Editing a nanobody against Cas2

The target is the CRISPR-associated endoribonuclease Cas2 from Methylothermaceae: MSLHQKRPHLVCYDIADPGRLGRVHRYLKKTGLALQYSVFLLHVNARQLEKIHAALERVIDPVEDDIRIYPLPLQPQWESFGQPMWPETFVPQTLPLPPESGMVE

The starting nanobody, numbered sequentially along its chain, is: QVQLVETGGGLVQAGGSLRLSCAASGNTSRIFMMGWYRQAPGKQRELVAAIFRLGRIVYADSVQGRFTISRDNAKNAVYLQMNSLTPEDTAVYFCNAEVLGSSPFDDSYEYWGQGTQVTVSS

Modelled complex:
Amino acid sequence: MSLHQKRPHLVCYDIADPGRLGRVHRYLKKTGLALQYSVFLLHVNARQLEKIHAALERVIDPVEDDIRIYPLPLQPQWESFGQPMWPETFVPQTLPLPPESGMVE
Amino acid sequence: QVQLVETGGGLVQAGGSLRLSCAASGNTSRIFMMGWYRQAPGKQRELVAAIFRLGRIVYADSVQGRFTISRDNAKNAVYLQMNSLTPEDTAVYFCNAEVLGSSPFDDSYEYWGQGTQVTVSS
């Protein structure tokens, strides 16, 4: 069941108003890893992603603000240079998760 | 704040069809997901089908190709067309809605209907 399979996503945003910016930042900080000031890595399934999308839409100004969400492969490749900004053990993984526990498969 | 009313359950012979309806009333503007779960005697409640605000649809594998969820936004209603029914589909079917809180980032709320019995005889 794809509803339960978590996949990595990049959330990138540019928000014009300082108040809306702070609200979005605090929200995403609770749900994912900050990679850069306005870039977060989230590990979410389809239900979680839809909820995040709906919540962000209610906060942003569609004329002034921009949020983009990029789904990533289950095992994305990346390179890093300089001082690591996050623990090495925080790596997106292919999870053998069934969908919701006790459900489907 | 959201009330869900299911209709359309009943007794049907194997191979037959039923159509379930669920109407939502109350503060429906913040609904971001509606769907159907079912619970057979002695089993856990399981997802059958869900439809999200932006149109994504999810089905349980056991009903894929036989059941179809649809929505009428004007009526705040969802429907489950169930075809090719088997006795293993016998269960109480519950309508479910997930509703965003007043503030955008508050926790969401789940609402459930009372359930409607579907019985498939051989």
């Amino acid at each position: 069941m794809s509803l339960h399979q978590k996949r990595p996503h990049l959330v990138c945003y540019d928000i014009a108003d300082p108040g809306r910016l702070g609200r979005v930042h605090r929200y995403l900080k609770k749900t994912g890893l900050a990679l850069q000031y306005s870039v977060f890595l989230l590990h979410v399934n389809a239900r979680q992603l839809e909820k995040i999308h709906a919540a962000l839409e209610r906060v942003i100004d569609p004329v002034e603000d921009d949020i983009r969400i990029y789904p990533l492969p289950l095992q994305p490749q990346w390179e890093s240079f300089g001082q690591p900004m996050w623990p090495e053990t925080f790596v997106p993984q292919t999870l053998p998760l069934p969908p919701e526990s006790g459900m489907v498969e | 704040q959201v009330q869900l009313v299911e209709t359309g359950g009943g007794l049907v012979q194997a191979g037959g069809s039923l159509r379930l309806s669920c109407a939502a009333s109350g503060n429906t503007s913040r609904i971001f997901m509606m769907g159907w779960y079912r619970q057979a005697p002695g089993k856990q409640r399981e997802l059958v089908a869900a439809i999200f605000r932006l149109g994504r649809i999810v089905y349980a594998d056991s009903v894929q190709g036989r059941f179809t969820i649809s929505r009428d936004n004007a009526k705040n209603a969802v429907y489950l067309q169930m075809n090719s029914l088997t006795p293993e589909d016998t269960a109480v079917y519950f309508c479910n809605a997930e509703v965003l809180g007043s503030s955008p980032f508050d926790d969401s709320y789940e609402y459930w209907g009372q359930g409607t019995q579907v019985t498939v005889s051989s």

All structures and outcomes here are model predictions, and none was measured in an experiment.

1. Q: What does L100→R in the binder's CDR3 do? A: Predicted affinity falls. The edit trades a hydrophobic side chain for a positive one, but neither version docks convincingly, so no contact explains the drop. The starting design remains the incumbent.

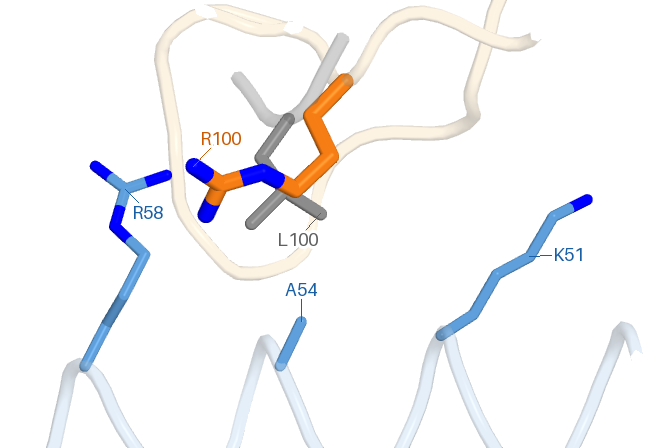
L100→R near target K51, A54 and R58, with the old side chain gray, the new one orange and target residues blue. Throughout, dashed lines are the polar contacts of just the one model drawn; some don't hold up in repeat predictions, and the text doesn't count them.

2. Q: How does R53→N + L100→Y + D107→E, spanning CDR2 and CDR3, fare? A: The modelled interaction gets weaker. The binder still has no dependable placement, and the cost cannot be divided among the edits.

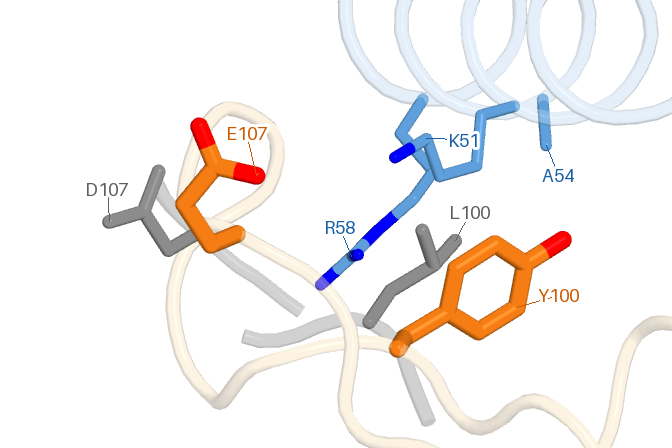
L100→Y + D107→E, with target K51, A54 and R58.

3. Q: What follows from S102→P in CDR3? A: It is predicted to be neutral. A pose does emerge, with the backbone of binder P102 hydrogen-bonding to target R58, but this brings no clear advantage and the incumbent stays.

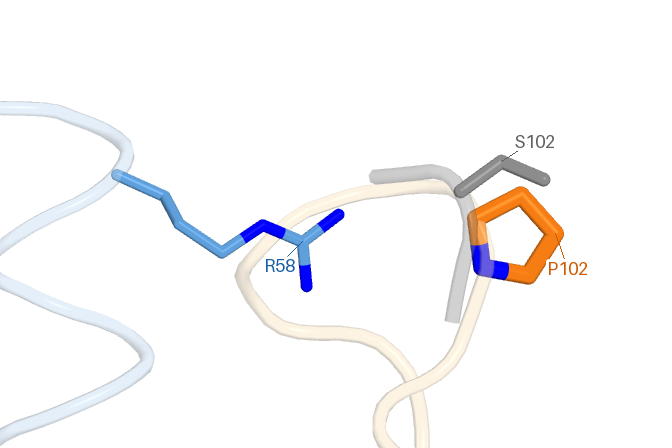
S102→P beside target R58.

4. Q: What about F32→D + S102→W, in CDR1 and CDR3? A: This variant is predicted to bind more weakly. One position swaps a ring for an acid and the other gains bulk, but without a reliable pose the cause is unclear.

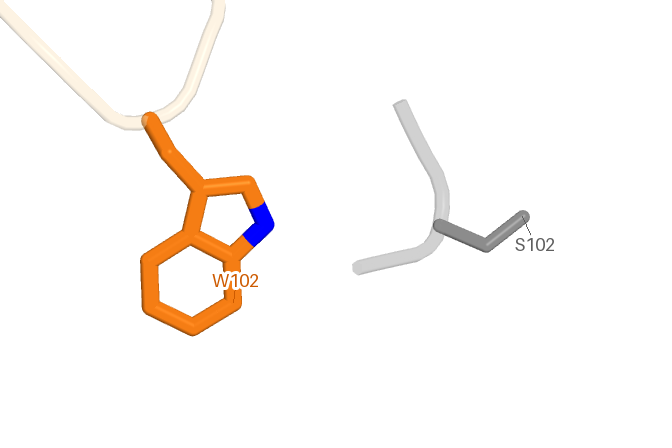
S102→W, with the old binder overlaid on the new pose and no target residue near enough to draw.

5. Q: How does R30→F + G101→D + S102→R, in the same loops, compare? A: Predicted affinity is about unchanged. Binder F30 lies against target R58, while D101 and R102 find no lasting partner. None of these edits is kept.

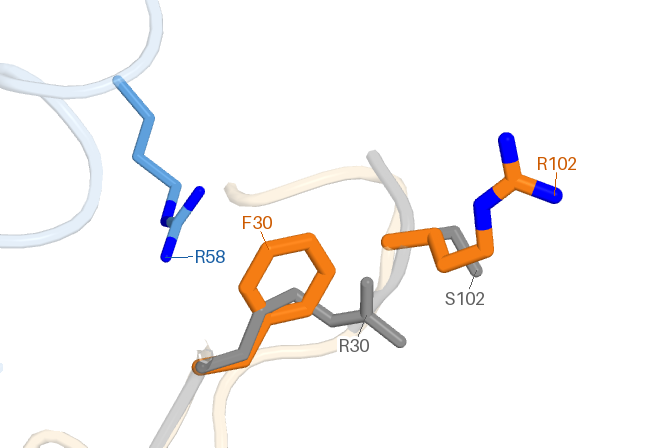
R30→F + S102→R, with target R58.

6. Q: Does R53→K in CDR2 matter? A: It is predicted to be neutral. Lysine preserves the positive charge but makes no consistent contact with the target, and the incumbent keeps its arginine.

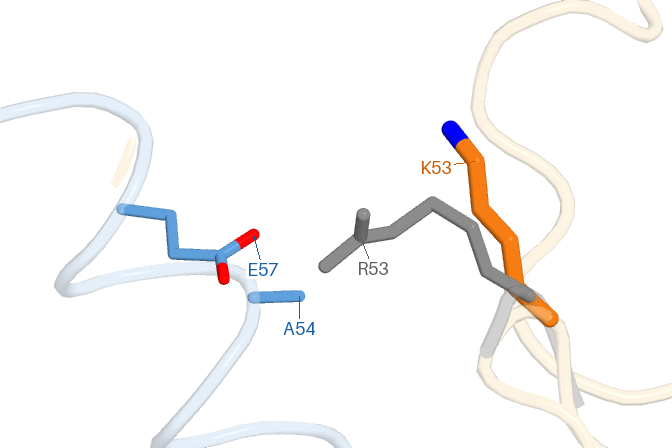
R53→K, with target A54 and E57.

7. Q: What is the effect of F32→H + F105→I, in CDR1 and CDR3? A: The pair is predicted to be deleterious. Both phenylalanines give way to smaller side chains, though the docking is too uncertain to identify a lost contact.

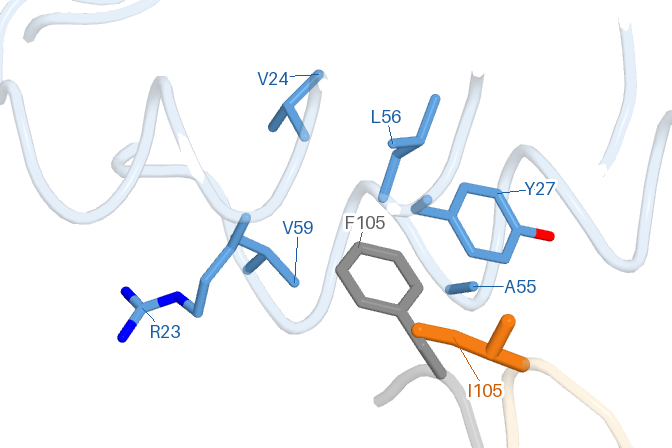
F105→I, with target residues including R23, Y27, A55 and V59.

8. Q: What happens with L100→H + G101→D in CDR3? A: Predicted affinity falls. This stretch of the loop becomes more polar, but neither design has a settled pose from which to read a reason.

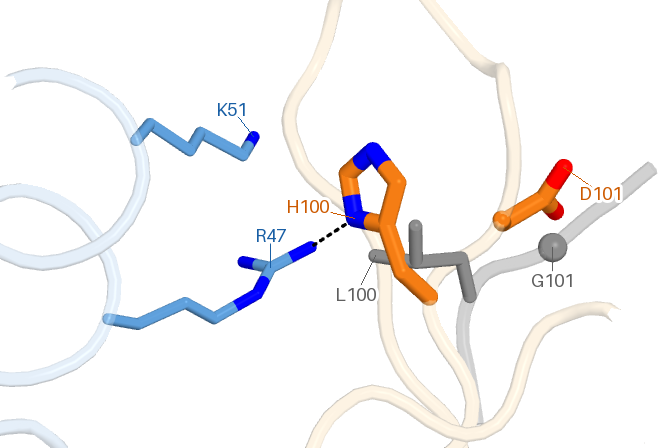
L100→H + G101→D near target R47 and K51, with the old binder overlaid on the new pose.

9. Q: What does V58→I + Y59→F in CDR2 do? A: The modelled interaction is about as strong as before. Both edits are conservative, the placement stays uncertain, and neither is retained.

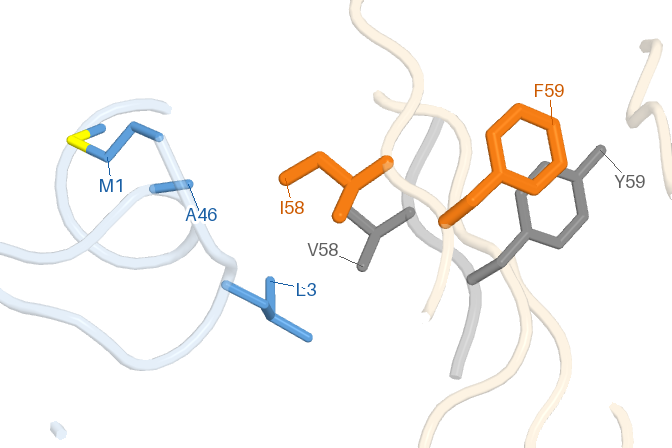
V58→I + Y59→F, with target M1, L3 and A46.

10. Q: How does E98→T in CDR3 fare? A: The variant is predicted to bind more weakly. Losing the negative charge may be the reason, although neither design docks reliably enough to show this.

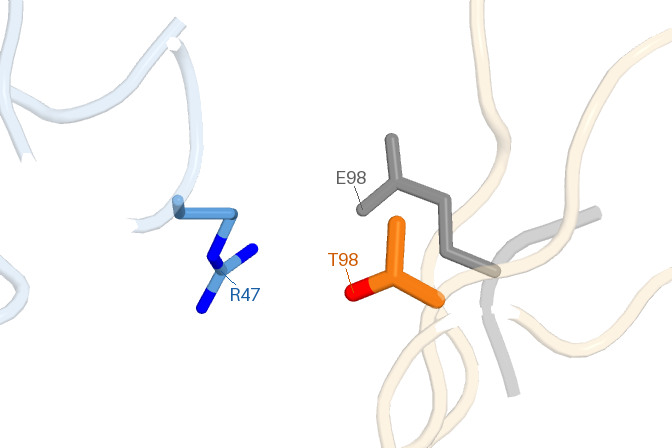
E98→T near target R47.

11. Q: What comes of L54→Y + E98→D + P104→I, in CDR2 and CDR3? A: Predicted affinity rises, and this becomes the incumbent. A defined interface replaces the uncertain one. Binder Y54 rests against target H53, A54 and E57 along a helix, and binder D98 forms a salt bridge with target R47. Binder I104 nestles among target Y27, A55, R58 and V59, a largely nonpolar patch that should suit a branched hydrocarbon. The edits arrive together, so none can take sole credit.

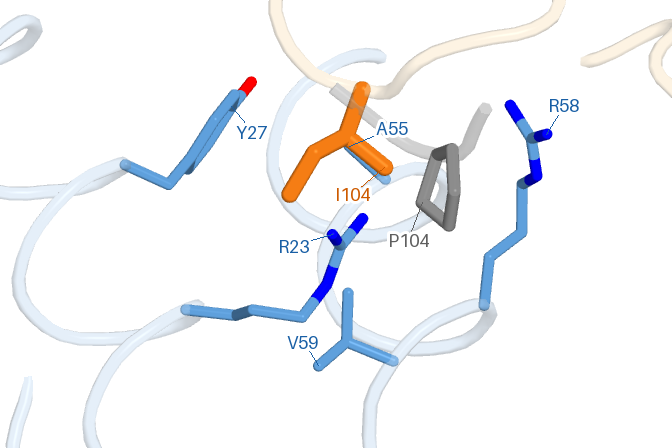
P104→I among target R23, Y27, A55, R58 and V59.

12. Q: What does R56→K + S103→R + F105→Y, in CDR2 and CDR3, do? A: The modelled interaction gets much weaker, and the defined pose is lost. In the incumbent, binder R56 only grazes target M1, A46 and E50, and binder S103 brushes target R58, while binder F105 lies against target R26, Y27 and K30. A new arginine near target R58 could cause repulsion, or the added hydroxyl could disturb the ring's fit. The incumbent stays.

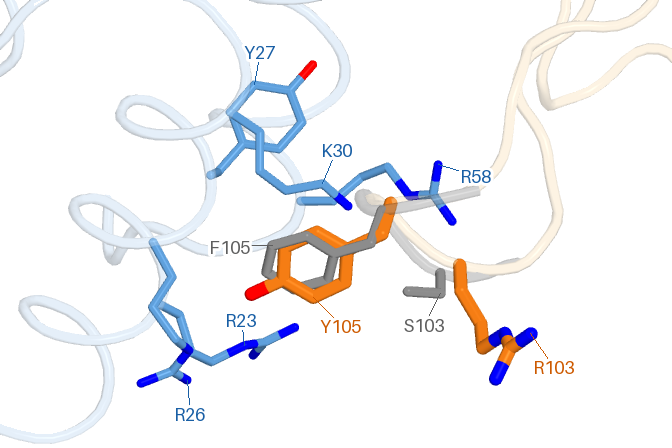
S103→R + F105→Y, with target R23, R26, Y27, K30 and R58.

13. Q: And R56→W + S102→Y, in the same loops? A: Predicted affinity falls sharply, with no reliable docking left. The incumbent's R56 has only glancing contacts, but the backbone of its S102 hydrogen-bonds to target R58. Either large ring might be hard to accommodate.

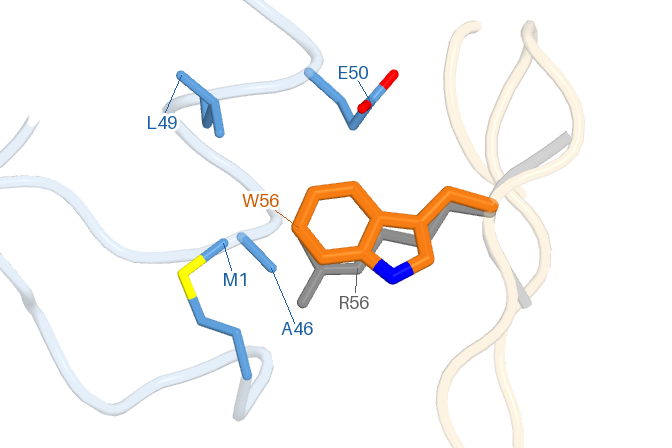
R56→W, with target M1, A46, L49 and E50.

14. Q: How does F52→Y + S102→G + D106→Y, also in CDR2 and CDR3, compare? A: It is predicted to be strongly deleterious, and the pose dissolves. Beforehand, binder F52 sits against target L3, R47 and E50, binder S102 bonds to target R58, and binder D106 skims target K51. A crowded hydroxyl, a looser loop or the loss of an acid near lysine could each contribute.

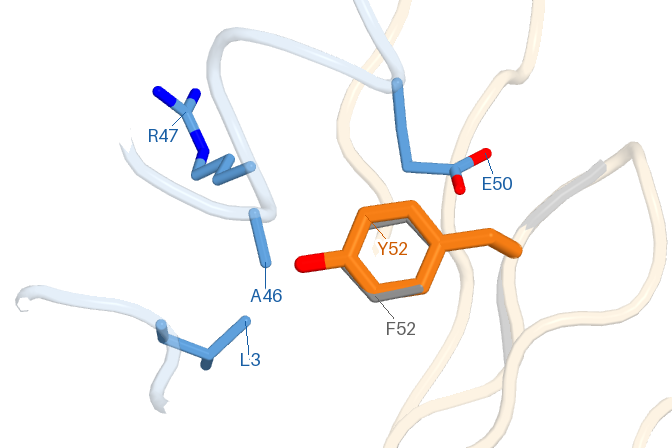
F52→Y overlaid on the earlier design's pose, with target L3, A46, R47 and E50.

15. Q: What does G101→Q in CDR3 do alone? A: The variant is predicted to bind far more weakly. The incumbent's G101 hydrogen-bonds through its backbone to target R58, whereas the variant has no dependable pose. Glycine may permit a turn that this docking needs. G101→D, in trials 5 and 8, cannot test that idea, since it was combined with other edits on an incumbent with no settled pose.

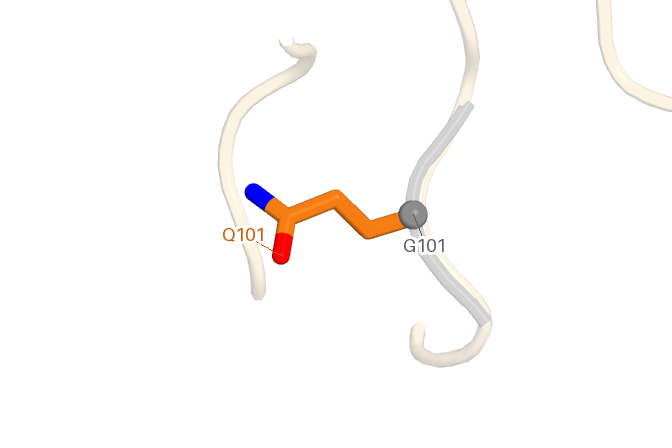
G101→Q, with no target residue near enough to draw.

16. Q: What results from M33→I + V58→Y, in CDR1 and CDR2? A: The modelled interaction gets stronger, and both edits are carried forward. Binder M33 had no consistent partner, whereas I33 meets target R47 and E50, probably along their hydrocarbon stems. Binder Y58 keeps valine's contact with target L3 and also reaches target A46. Nearby, binder F52 shifts from target R47 to A46, and binder R53 gains a backbone hydrogen bond to target E50 and a salt bridge with target E57. Better filling of this region is a plausible cause, though neither edit is isolated.

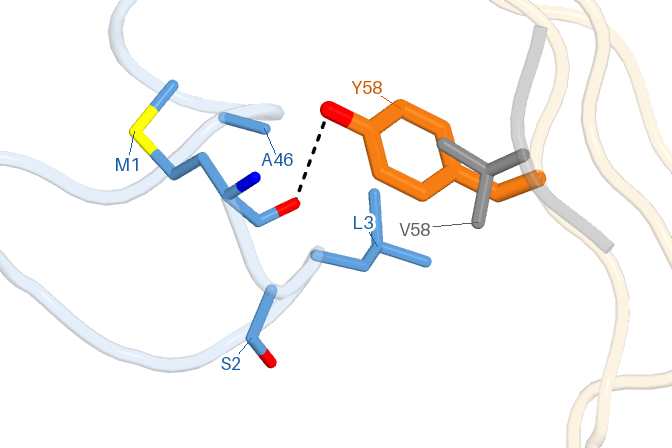
V58→Y, with target M1, S2, L3 and A46.

17. Q: What does S102→P in CDR3 do on this incumbent? A: It is predicted to be beneficial, and the edit is kept. The backbone hydrogen bond to target R58 persists. Binder F105 gains packing and a backbone hydrogen bond with target K30, and binder F52 regains target R47, although binder E110 loses its salt bridge to that arginine. Proline may stiffen the loop in a useful shape. Its neutral result in trial 3 suggests that the benefit depends on the other anchors being present.

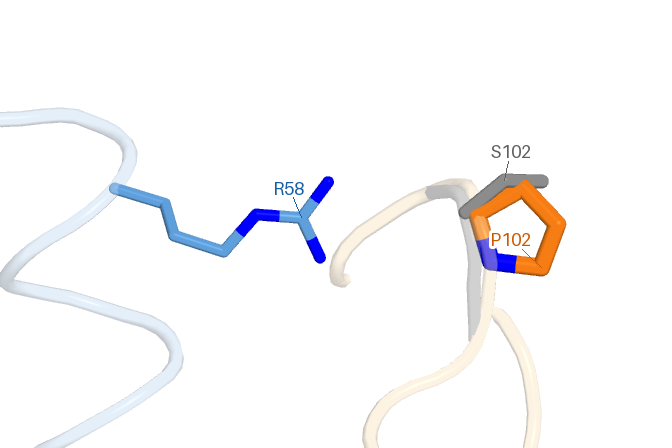
S102→P beside target R58.

18. Q: What is the effect of F32→N in CDR1? A: Predicted affinity falls steeply, so the incumbent stays. Binder F32 lies against target E50 and K51, while N32 only grazes those residues and target A54. Binder F52 loses target R47, and binder R53 loses its backbone bond to target E50. New polar links, from binder Y37 to target H4 and from binder N96 and E110 to target R47, do not compensate, nor does moving binder R30 away from the like-charged target R58. The ring probably supplies packing that smaller polar residues cannot, consistent with the losses in the combined trials 4 and 7.

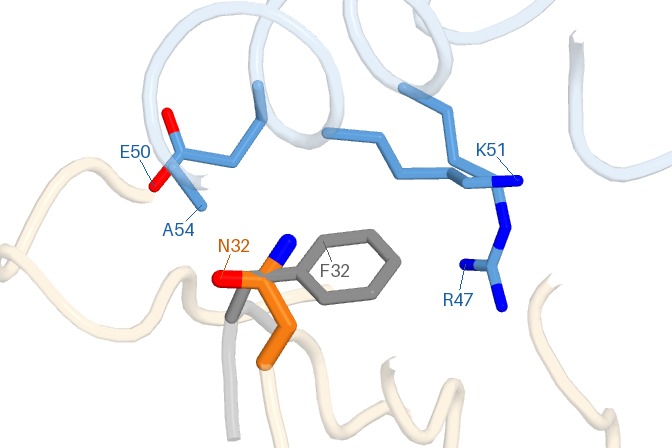
F32→N, with target R47, E50, K51 and A54.

The best design comes from trial 17 and carries M33→I + L54→Y + V58→Y + E98→D + S102→P + P104→I. It is predicted to bind far more tightly than the start, with a confidently modelled interface.

Its sequence is: QVQLVETGGGLVQAGGSLRLSCAASGNTSRIFIMGWYRQAPGKQRELVAAIFRYGRIYYADSVQGRFTISRDNAKNAVYLQMNSLTPEDTAVYFCNADVLGPSIFDDSYEYWGQGTQVTVSS

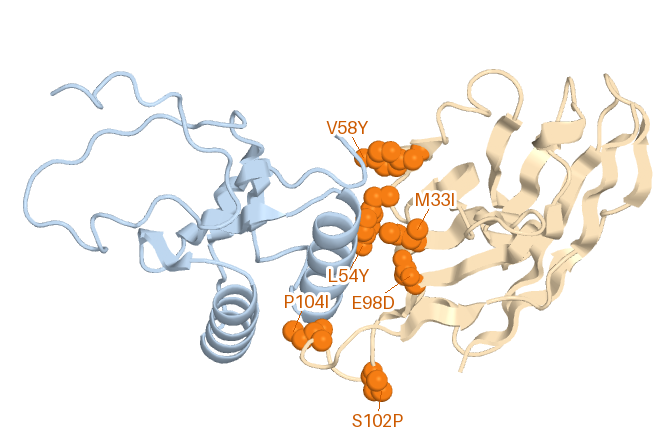
The final complex, with the target pale blue, the binder pale orange and side chains that differ from the start shown as orange spheres.

On this target, the predictions favor hydrophobic and aromatic side chains laid along the helical surface from A46 to V59. Binder F32, I33, F52 and Y54 cover the stretch from target A46 to E57, while L100 and I104 meet the area around target A55 and R58. At the flanks, binder F105 rests on target R26, Y27 and K30, and binder Y58 and framework L47 contact target L3.

The favored charges are complementary: an acid at binder position 98 for target R47, and arginine at binder position 53 for target E57. Binder Y54 also hydrogen-bonds to target E50 and E57, and Y58 to the backbone of target M1. In CDR3, the models prefer G101 followed by P102, both presenting backbone to target R58.

The clearest things to avoid, each predicted to be very costly alone, are asparagine at binder position 32 and glutamine at 101. Tyrosine at 52 or 105, bulky rings at 56 or 102, and arginine at 103 also warrant caution, though they appear only in combinations.